# Reading a nanobody interface on an XRE family regulator

The target was a DNA-binding transcriptional regulator of the XRE family from Bacteroidota, or possibly one domain of it. Its binding site spanned helices and adjoining loops, mixing hydrophobic side chains with charged ones.

Target sequence: MLFSEKIKQLREERSMPQRLPAAELEIDTATYCKIERGDRRAKRNQVTTLSKIFKVNEEELVVLWLADQIMTLVENDKQVAAKALEIVKQNV

Starting nanobody sequence: QLQLVESGGGLVQAGGSLRLSCTASGSLYNAGWFRQGPGKEREFVAVIMSVSGRPYYVDSVKGRFTISRDNAKNTLYLQMNSLKSEDTAVYYCAADSAGFYFSHYWGKGTRVTVSS

The predicted pose of the binder on its target:
């Protein structure tokens, strides 16, 4: 959600059609569209390439990409998720 | 800040050719051409993507237009051949700055009119 929305924003700000980043990633446009909608998770190396395609800080994209995965992991246990994440924060 | 100045627009008969130039005040990353026809939204025409160095074109101009750049002069070109009335538009240079994140810039445009 957060990652896919950011990628869509970066592409639309540049008036760039989806087939251009798809070609740079060496994937078909349909697959890129799924990544941009949030229906498919980008691979870690694709996050790096997208940061270069859009000339943005890779760390910013990686943070969003990780945050989406964490949110999905804890979506059915939100009451205890904050406690678990605090333990993680103290150990990273 | 990156400044982009287009030139080379004008009036040309259908079937004719024009060469557009875009001079930048600094180094370019992704750089390309867009156009806006009367009553239409701005559309992608051609771009050179920095990651691959490859040019990309909208389908309607493939085989007729050629994008190129001269990095020593910070200049982007668009050679337009076999022009059609549908190519009538204001043509804009657009680029990301090589030195800055989140920095995308547009020129003021150059008008191309193709008469039938």
């Amino acid at each position: 959600m957060l990652f896919s929305e950011k990628i869509k924003q970066l592409r639309e700000e540049r008036s760039m059609p989806q087939r251009l980043p798809a070609a740079e990633l060496e994937i078909d446009t349909a697959t890129y569209c799924k990544i941009e909608r949030g229906d498919r998770r980008a691979k870690r190396n694709q996050v790096t390439t997208l940061s270069k395609i859009f000339k943005v800080n890779e760390e910013e994209l990686v943070v969003l990409w990780l945050a989406d995965q964490i949110m999905t992991l804890v979506e059915n246990d939100k009451q205890v998720a904050a406690k678990a994440l605090e333990i993680v924060k103290q150990n990273v | 800040q990156l400044q982009l100045v287009e030139s080379g627009g004008g009036l040309v008969q259908a079937g004719g050719s024009l060469r557009l130039s875009c001079t930048a005040s600094g180094s370019l990353y992704n750089a390309g051409w867009f156009r806006q026809g009367p009553g239409k939204e701005r559309e992608f025409v051609a771009v050179i993507m920095s990651v691959s160095g490859r040019p990309y074109y909208v389908d309607s101009v493939k085989g007729r237009f050629t994008i190129s750049r001269d990095n020593a002069k910070n200049t982007l070109y668009l050679q337009m051949n076999s022009l059609k009335s549908e190519d009538t538009a204001v043509y804009y240079c657009a680029a990301d700055s090589a030195g800055f994140y989140f920095s995308h810039y547009w020129g003021k445009g150059t008008r191309v009119t193709v008469s039938s």

One stretch of the target's site included R14, M16, R19, L20 and E24, and another ran from K52 to N57, with E60 nearby. Each mutant was compared with the baseline, meaning the best design up to that point, and every edit was made in the nanobody. All structures and effects described here came from computation, so they are plausible predictions that no experiment has checked.

## 1. Y101F

Y101F was predicted to bind worse than the starting design. The tyrosine had rested against the target's K55, V56 and N57, and the mutant could not be placed reliably. Phenylalanine lacks only the hydroxyl, but that group had shown no hydrogen bond, so the contacts left the loss unexplained.

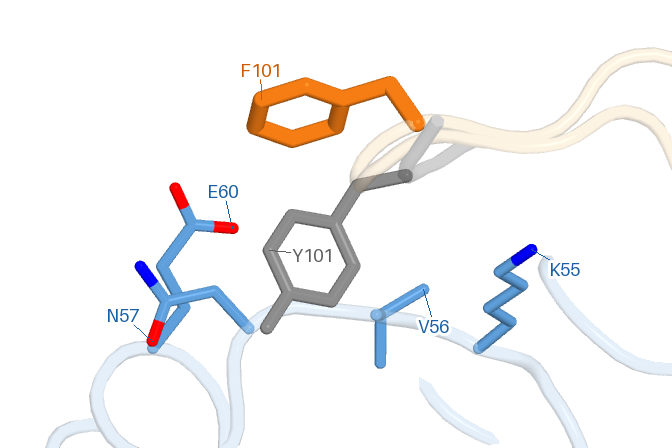
Y101F, with the old side chain in gray, the new one in orange and target residues K55, V56, N57 and E60 in blue. The close-ups each come from a single predicted structure, whose polar contacts are dashed; only those that persist from model to model count as bonds in the text.

## 2. Y56R

Computed binding went down sharply with Y56R. The tyrosine had lain across the target's L20, A23 and E24 and hydrogen-bonded to E24. Arginine could in principle pair with that glutamate, but no dependable binding geometry emerged, suggesting that a flexible, charged chain was a poor substitute for the ring.

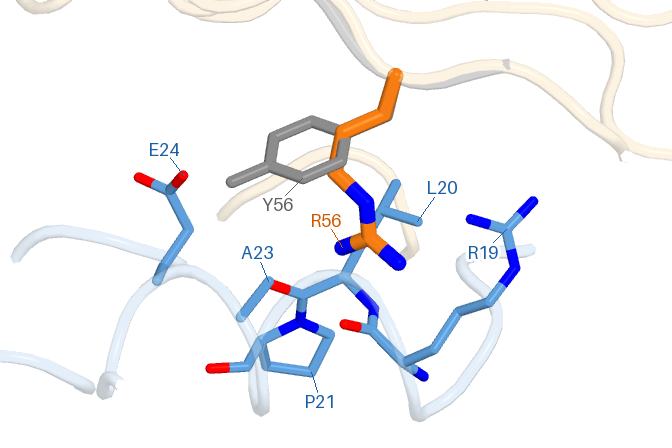
Y56R overlaid on the baseline's pose, beside target residues R19, L20, A23 and E24.

## 3. Y29M

Y29M ranked far worse than the baseline. The tyrosine had hydrogen-bonded to the backbone of the target's K52 and leaned on its K55. Methionine's side chain cannot donate such a bond, which may be why the mutant's position on the target became uncertain.

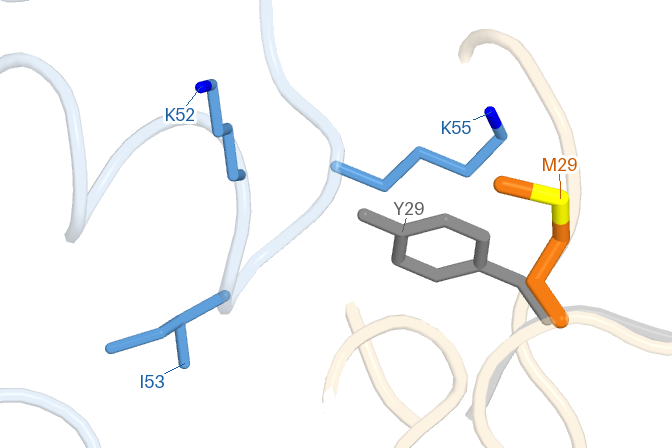
Y29M overlaid on the baseline's pose, with target residues K52, I53 and K55.

## 4. S52H

S52H was expected to reduce affinity greatly. Serine had held the target's E24 through both its backbone and its side chain. The mutant gave no trustworthy complex, perhaps because a bulky histidine ring could not fit that close arrangement.

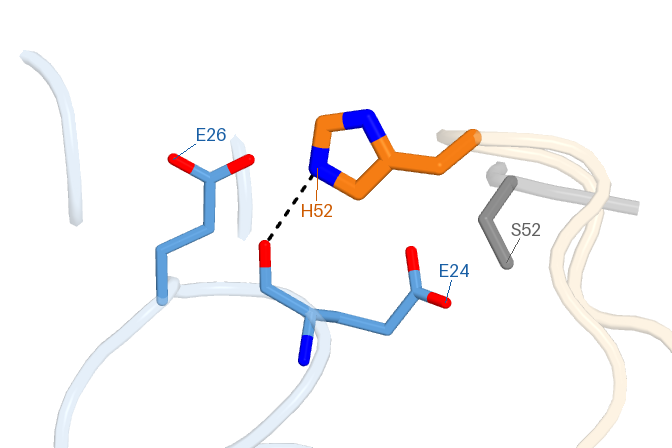
S52H next to target residues E24 and E26.

## 5. F102Y

F102Y was predicted to bind better, and it became the baseline. The ring kept its contacts with the target's L10, V56 and E60, while hydrogen bonds appeared to E60 and between the binder's backbone and that of the target's K55. The hydroxyl probably helped by reaching a polar partner without sacrificing packing.

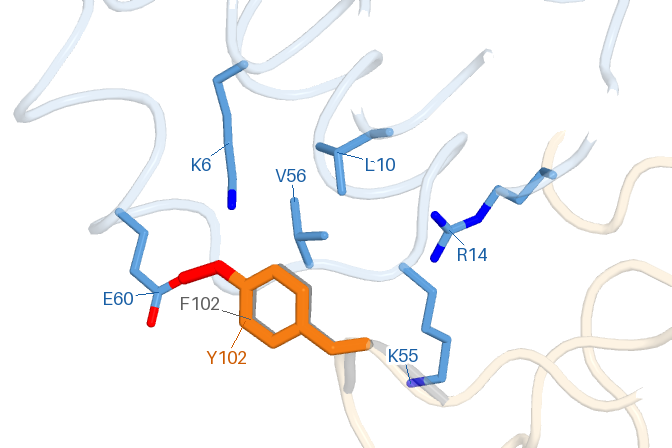
F102Y among target residues L10, R14, K55, V56 and E60.

## 6. V47W

On the new baseline, V47W sent computed binding far down. Valine had made a hydrophobic contact with the target's L20, which the binder's F44 also touched. Tryptophan may have been too large for that shared space, although the mutant's placement was too uncertain to tell.

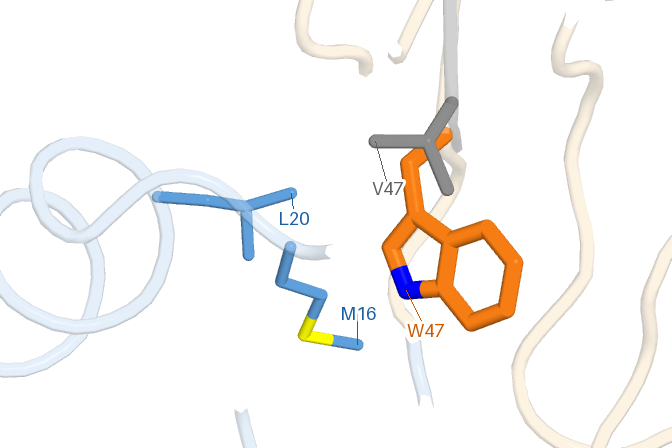
V47W beside target residues M16 and L20.

## 7. Y56F

The Y56F mutant ranked much worse and had no reliable modelled complex. The edit preserved a ring that could cover the target's L20 and A23, but removed the hydroxyl that bonded to its E24. A large nonpolar group may be unwelcome beside a carboxylate unless it also offers a hydrogen bond.

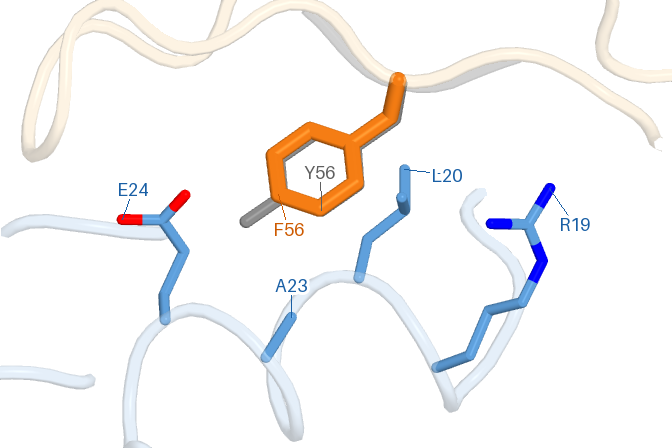
Y56F with target residues R19, L20, A23 and E24.

## 8. Y56R

Y56R, this time in a design carrying F102Y, was again predicted to bind far worse. It removed the same ring from the target's L20, A23 and E24, and again left the nanobody's position unresolved. The gain at binder position 102 apparently could not compensate.

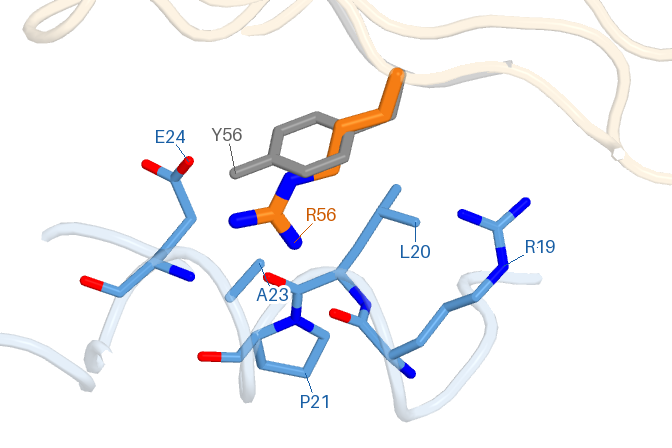
Y56R superimposed on the baseline's pose, near target residues R19, L20, A23 and E24.

## 9. M49V

A large drop in computed binding followed M49V. Methionine had reached the target's M16 and E24, whereas the mutant could not be docked with confidence. Valine is also hydrophobic, but its short, branched side chain probably could not span the same distance.

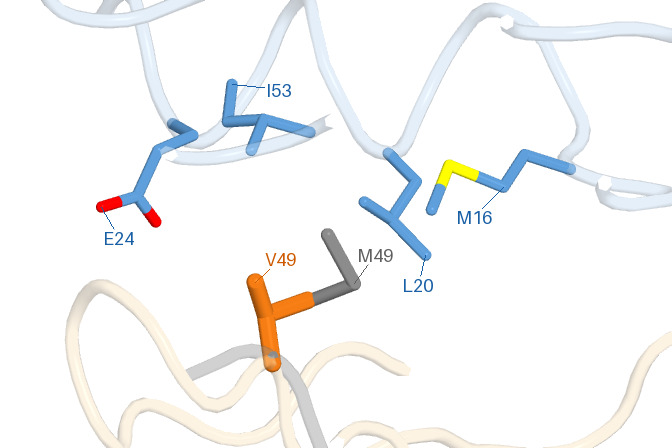
M49V amid target residues M16, L20, E24 and I53.

## 10. Y29T

Y29T was expected to reduce affinity severely. In this baseline, tyrosine lay against the target's K52 and K55 and bonded to the K52 backbone. Threonine carries its hydroxyl much closer to the main chain, so lost reach may explain why no convincing complex formed.

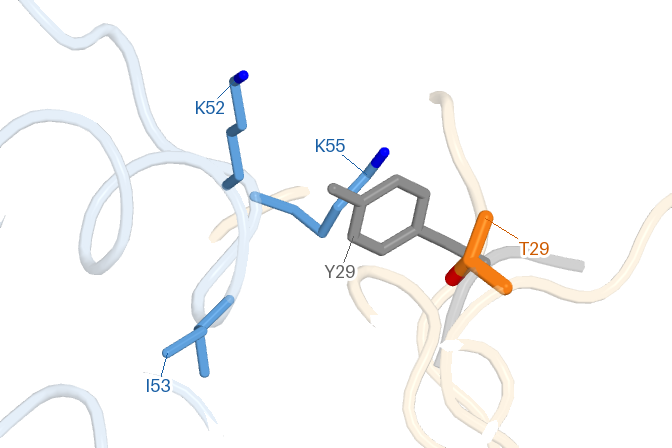
Y29T alongside target residues K52, I53 and K55.

## 11. H104R

H104R ranked far worse, with no well-defined placement on the target. Histidine had sat against the target's R14. Replacing a mostly neutral ring with another arginine would bring positive charges together, a plausible source of the penalty.

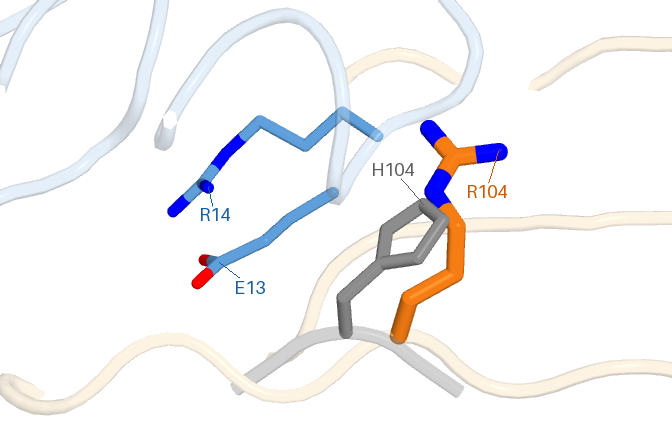
H104R near target residues E13 and R14.

## 12. S97D

Computed binding went up with S97D, which joined F102Y in the baseline. Serine and aspartate both only grazed the target's K55, so direct contacts did not explain the gain. Longer-range attraction to the site's positive charges was one possibility.

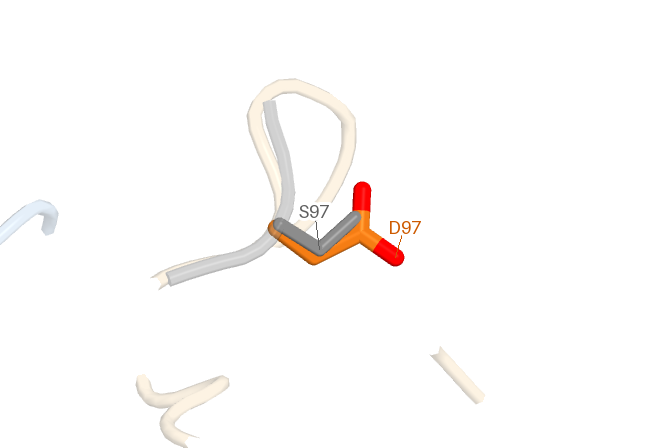
S97D, with no target residue close enough to be drawn.

## 13. M49W

M49W was predicted to bind worse. Tryptophan kept methionine's contacts with the target's M16 and E24 and added L20 and I53, while the binder's R54 gained a salt bridge to the target's E26.

Elsewhere in the binder, however, Y29 lost its bond to the target's K52 backbone, V51 lost touch with the target's I53, and S52 lost its backbone bond to the target's E24. The larger ring seemed to gain local packing by unsettling its neighbors.

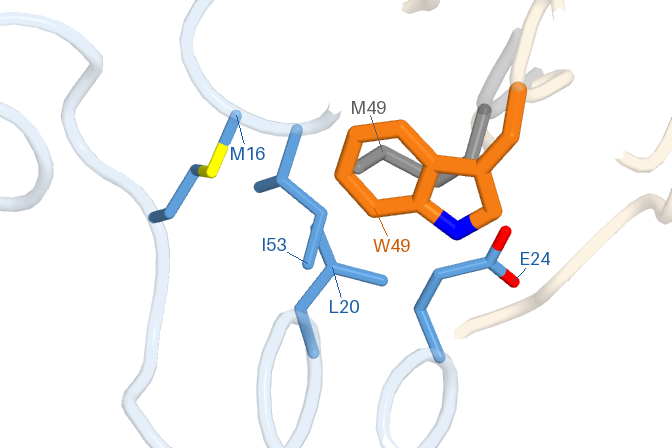
M49W among target residues M16, L20, E24 and I53.

## 14. V47D

With V47D, the design ranked much worse. Valine's contact with the target's L20 had been nonpolar, and the mutant found no credible fit. Burying aspartate against leucine would strip water from a charge without supplying a partner, which likely accounted for the result.

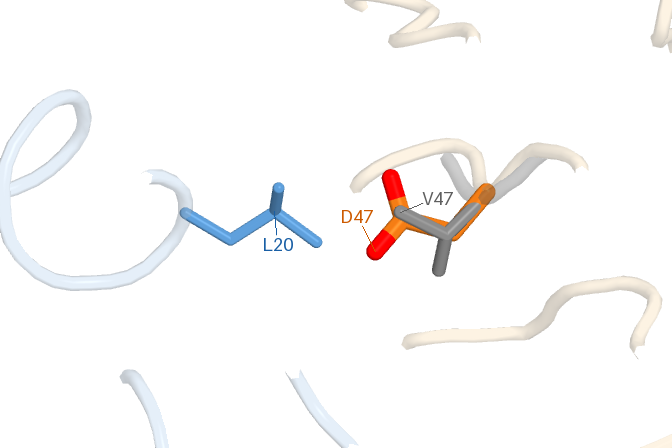
V47D overlaid on the baseline's pose, beside target residue L20.

## 15. Y102N

Y102N was expected to enhance affinity and was carried forward with S97D. Asparagine gave up tyrosine's contacts with the target's L10 and E60, retained those with V56 and the K55 backbone, and formed a hydrogen bond to R14. Both gains at this binder position added a polar contact, suggesting that a well-placed hydrogen bond mattered more here than an aromatic ring.

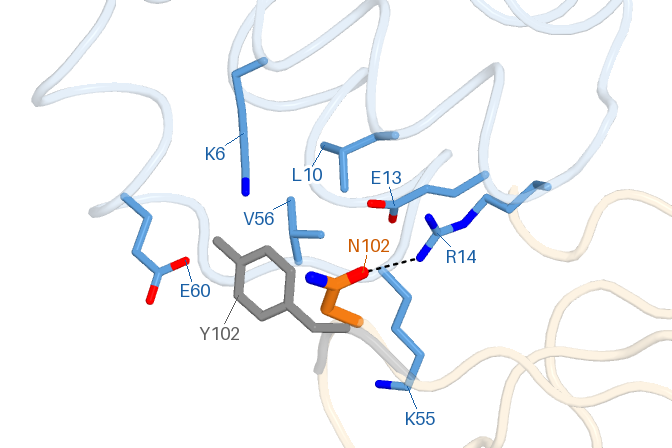
Y102N with target residues L10, R14, K55, V56 and E60.

## 16. Y56E

Against that baseline, computed binding fell steeply with Y56E. Glutamate still touched the target's L20 and formed a salt bridge with its R19. But tyrosine's contact with the target's A23 and bond to E24 were gone, and a negative charge now sat near E24. Those costs probably outweighed the new bridge.

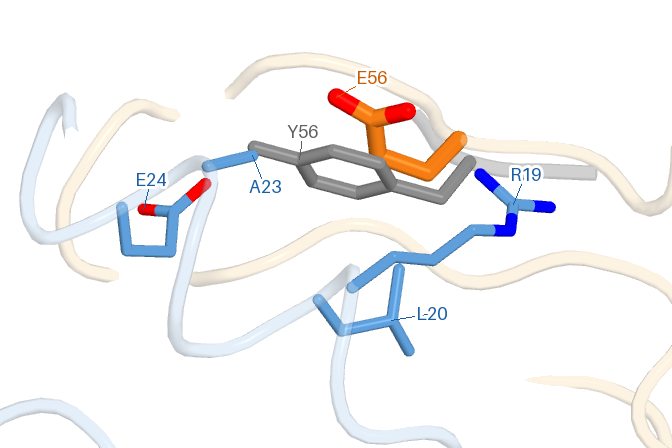
Y56E next to target residues R19, L20, A23 and E24.

## 17. Y29Q

The Y29Q mutant was predicted to bind far worse. Glutamine stayed against the target's K55 but lost both the packing and the backbone hydrogen bond at K52. The binder's N102 also lost its bond to the target's R14. Like methionine and threonine, glutamine seemed unable to replace a hydroxyl held out on a rigid ring.

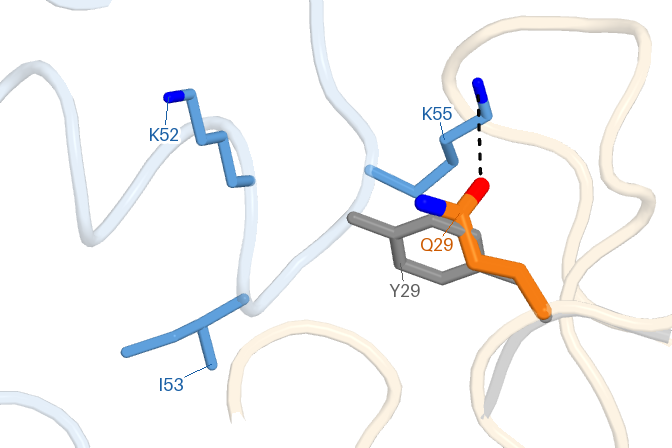
Y29Q beside target residues K52, I53 and K55.

## 18. Y56A

Y56A ranked worse. Alanine merely brushed the target's L20 and lost tyrosine's contacts with A23 and E24. The penalty was milder than for the other replacements here, though the baselines were not all the same. Leaving a gap may have cost less than inserting a mismatched ring or charge.

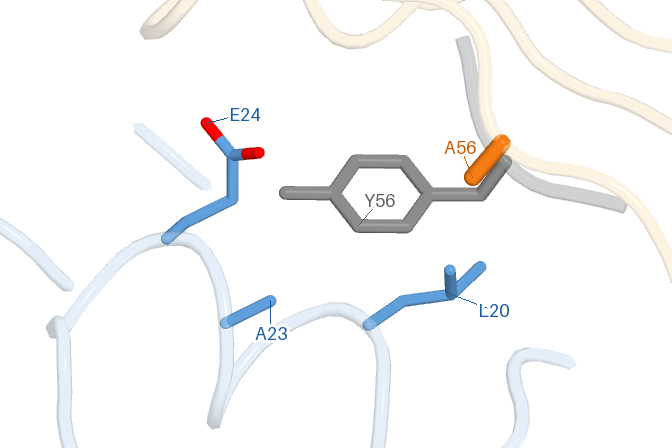
Y56A near target residues L20, A23 and E24.

## 19. A98E

A98E left computed binding essentially unchanged, and the baseline kept alanine. Both residues hydrogen-bonded to the target's K55 through their own backbone, which may explain why the side chain made little difference. Glutamate formed no salt bridge with that lysine.

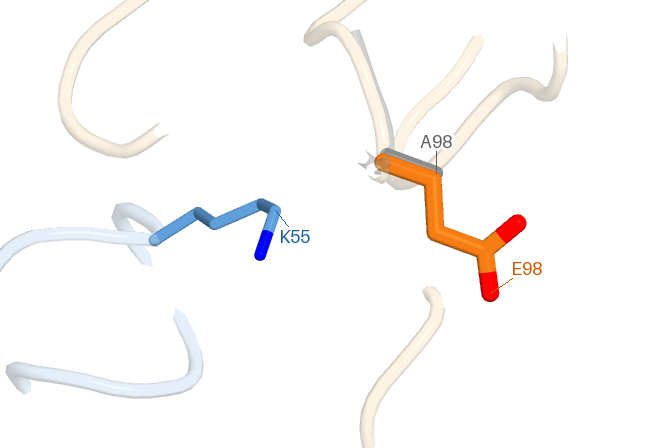
A98E next to target residue K55.

## The best design

The top-ranked design carried S97D+F102N relative to the start, with position 102 having passed through tyrosine. It was predicted to bind far better than the starting nanobody, and its interface was modelled with confidence.

Final nanobody sequence: QLQLVESGGGLVQAGGSLRLSCTASGSLYNAGWFRQGPGKEREFVAVIMSVSGRPYYVDSVKGRFTISRDNAKNTLYLQMNSLKSEDTAVYYCAADDAGFYNSHYWGKGTRVTVSS

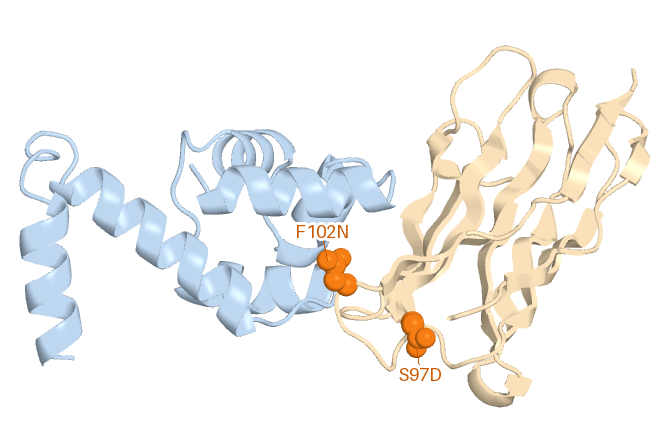
The final complex, with the target in pale blue, the binder in pale orange and side chains that differ from the start as orange spheres.

## What this target wants from a binder

The predictions favored tyrosine at binder positions 29 and 56, where it combined packing with hydrogen bonds to the target's K52 backbone and E24, respectively. Tyrosine also outranked phenylalanine at 101. Around the target's M16, L20 and E24, the preferred binder residues were a compact hydrophobic valine at 47, a long, flexible methionine at 49 and a small, hydrogen-bonding serine at 52.

At binder position 102, the predictions favored a polar contact, best supplied by asparagine reaching the target's R14. Aspartate was preferred at 97 for less obvious reasons, while 98 accepted either alanine or glutamate.

The changes to avoid, by these predictions, were replacing those three tyrosines, adding bulky rings at 47, 49 or 52, and shortening 49. Charge also needed the right surroundings: an acid against the target's L20 or E24, or an arginine beside its R14, came with a large loss in computed binding.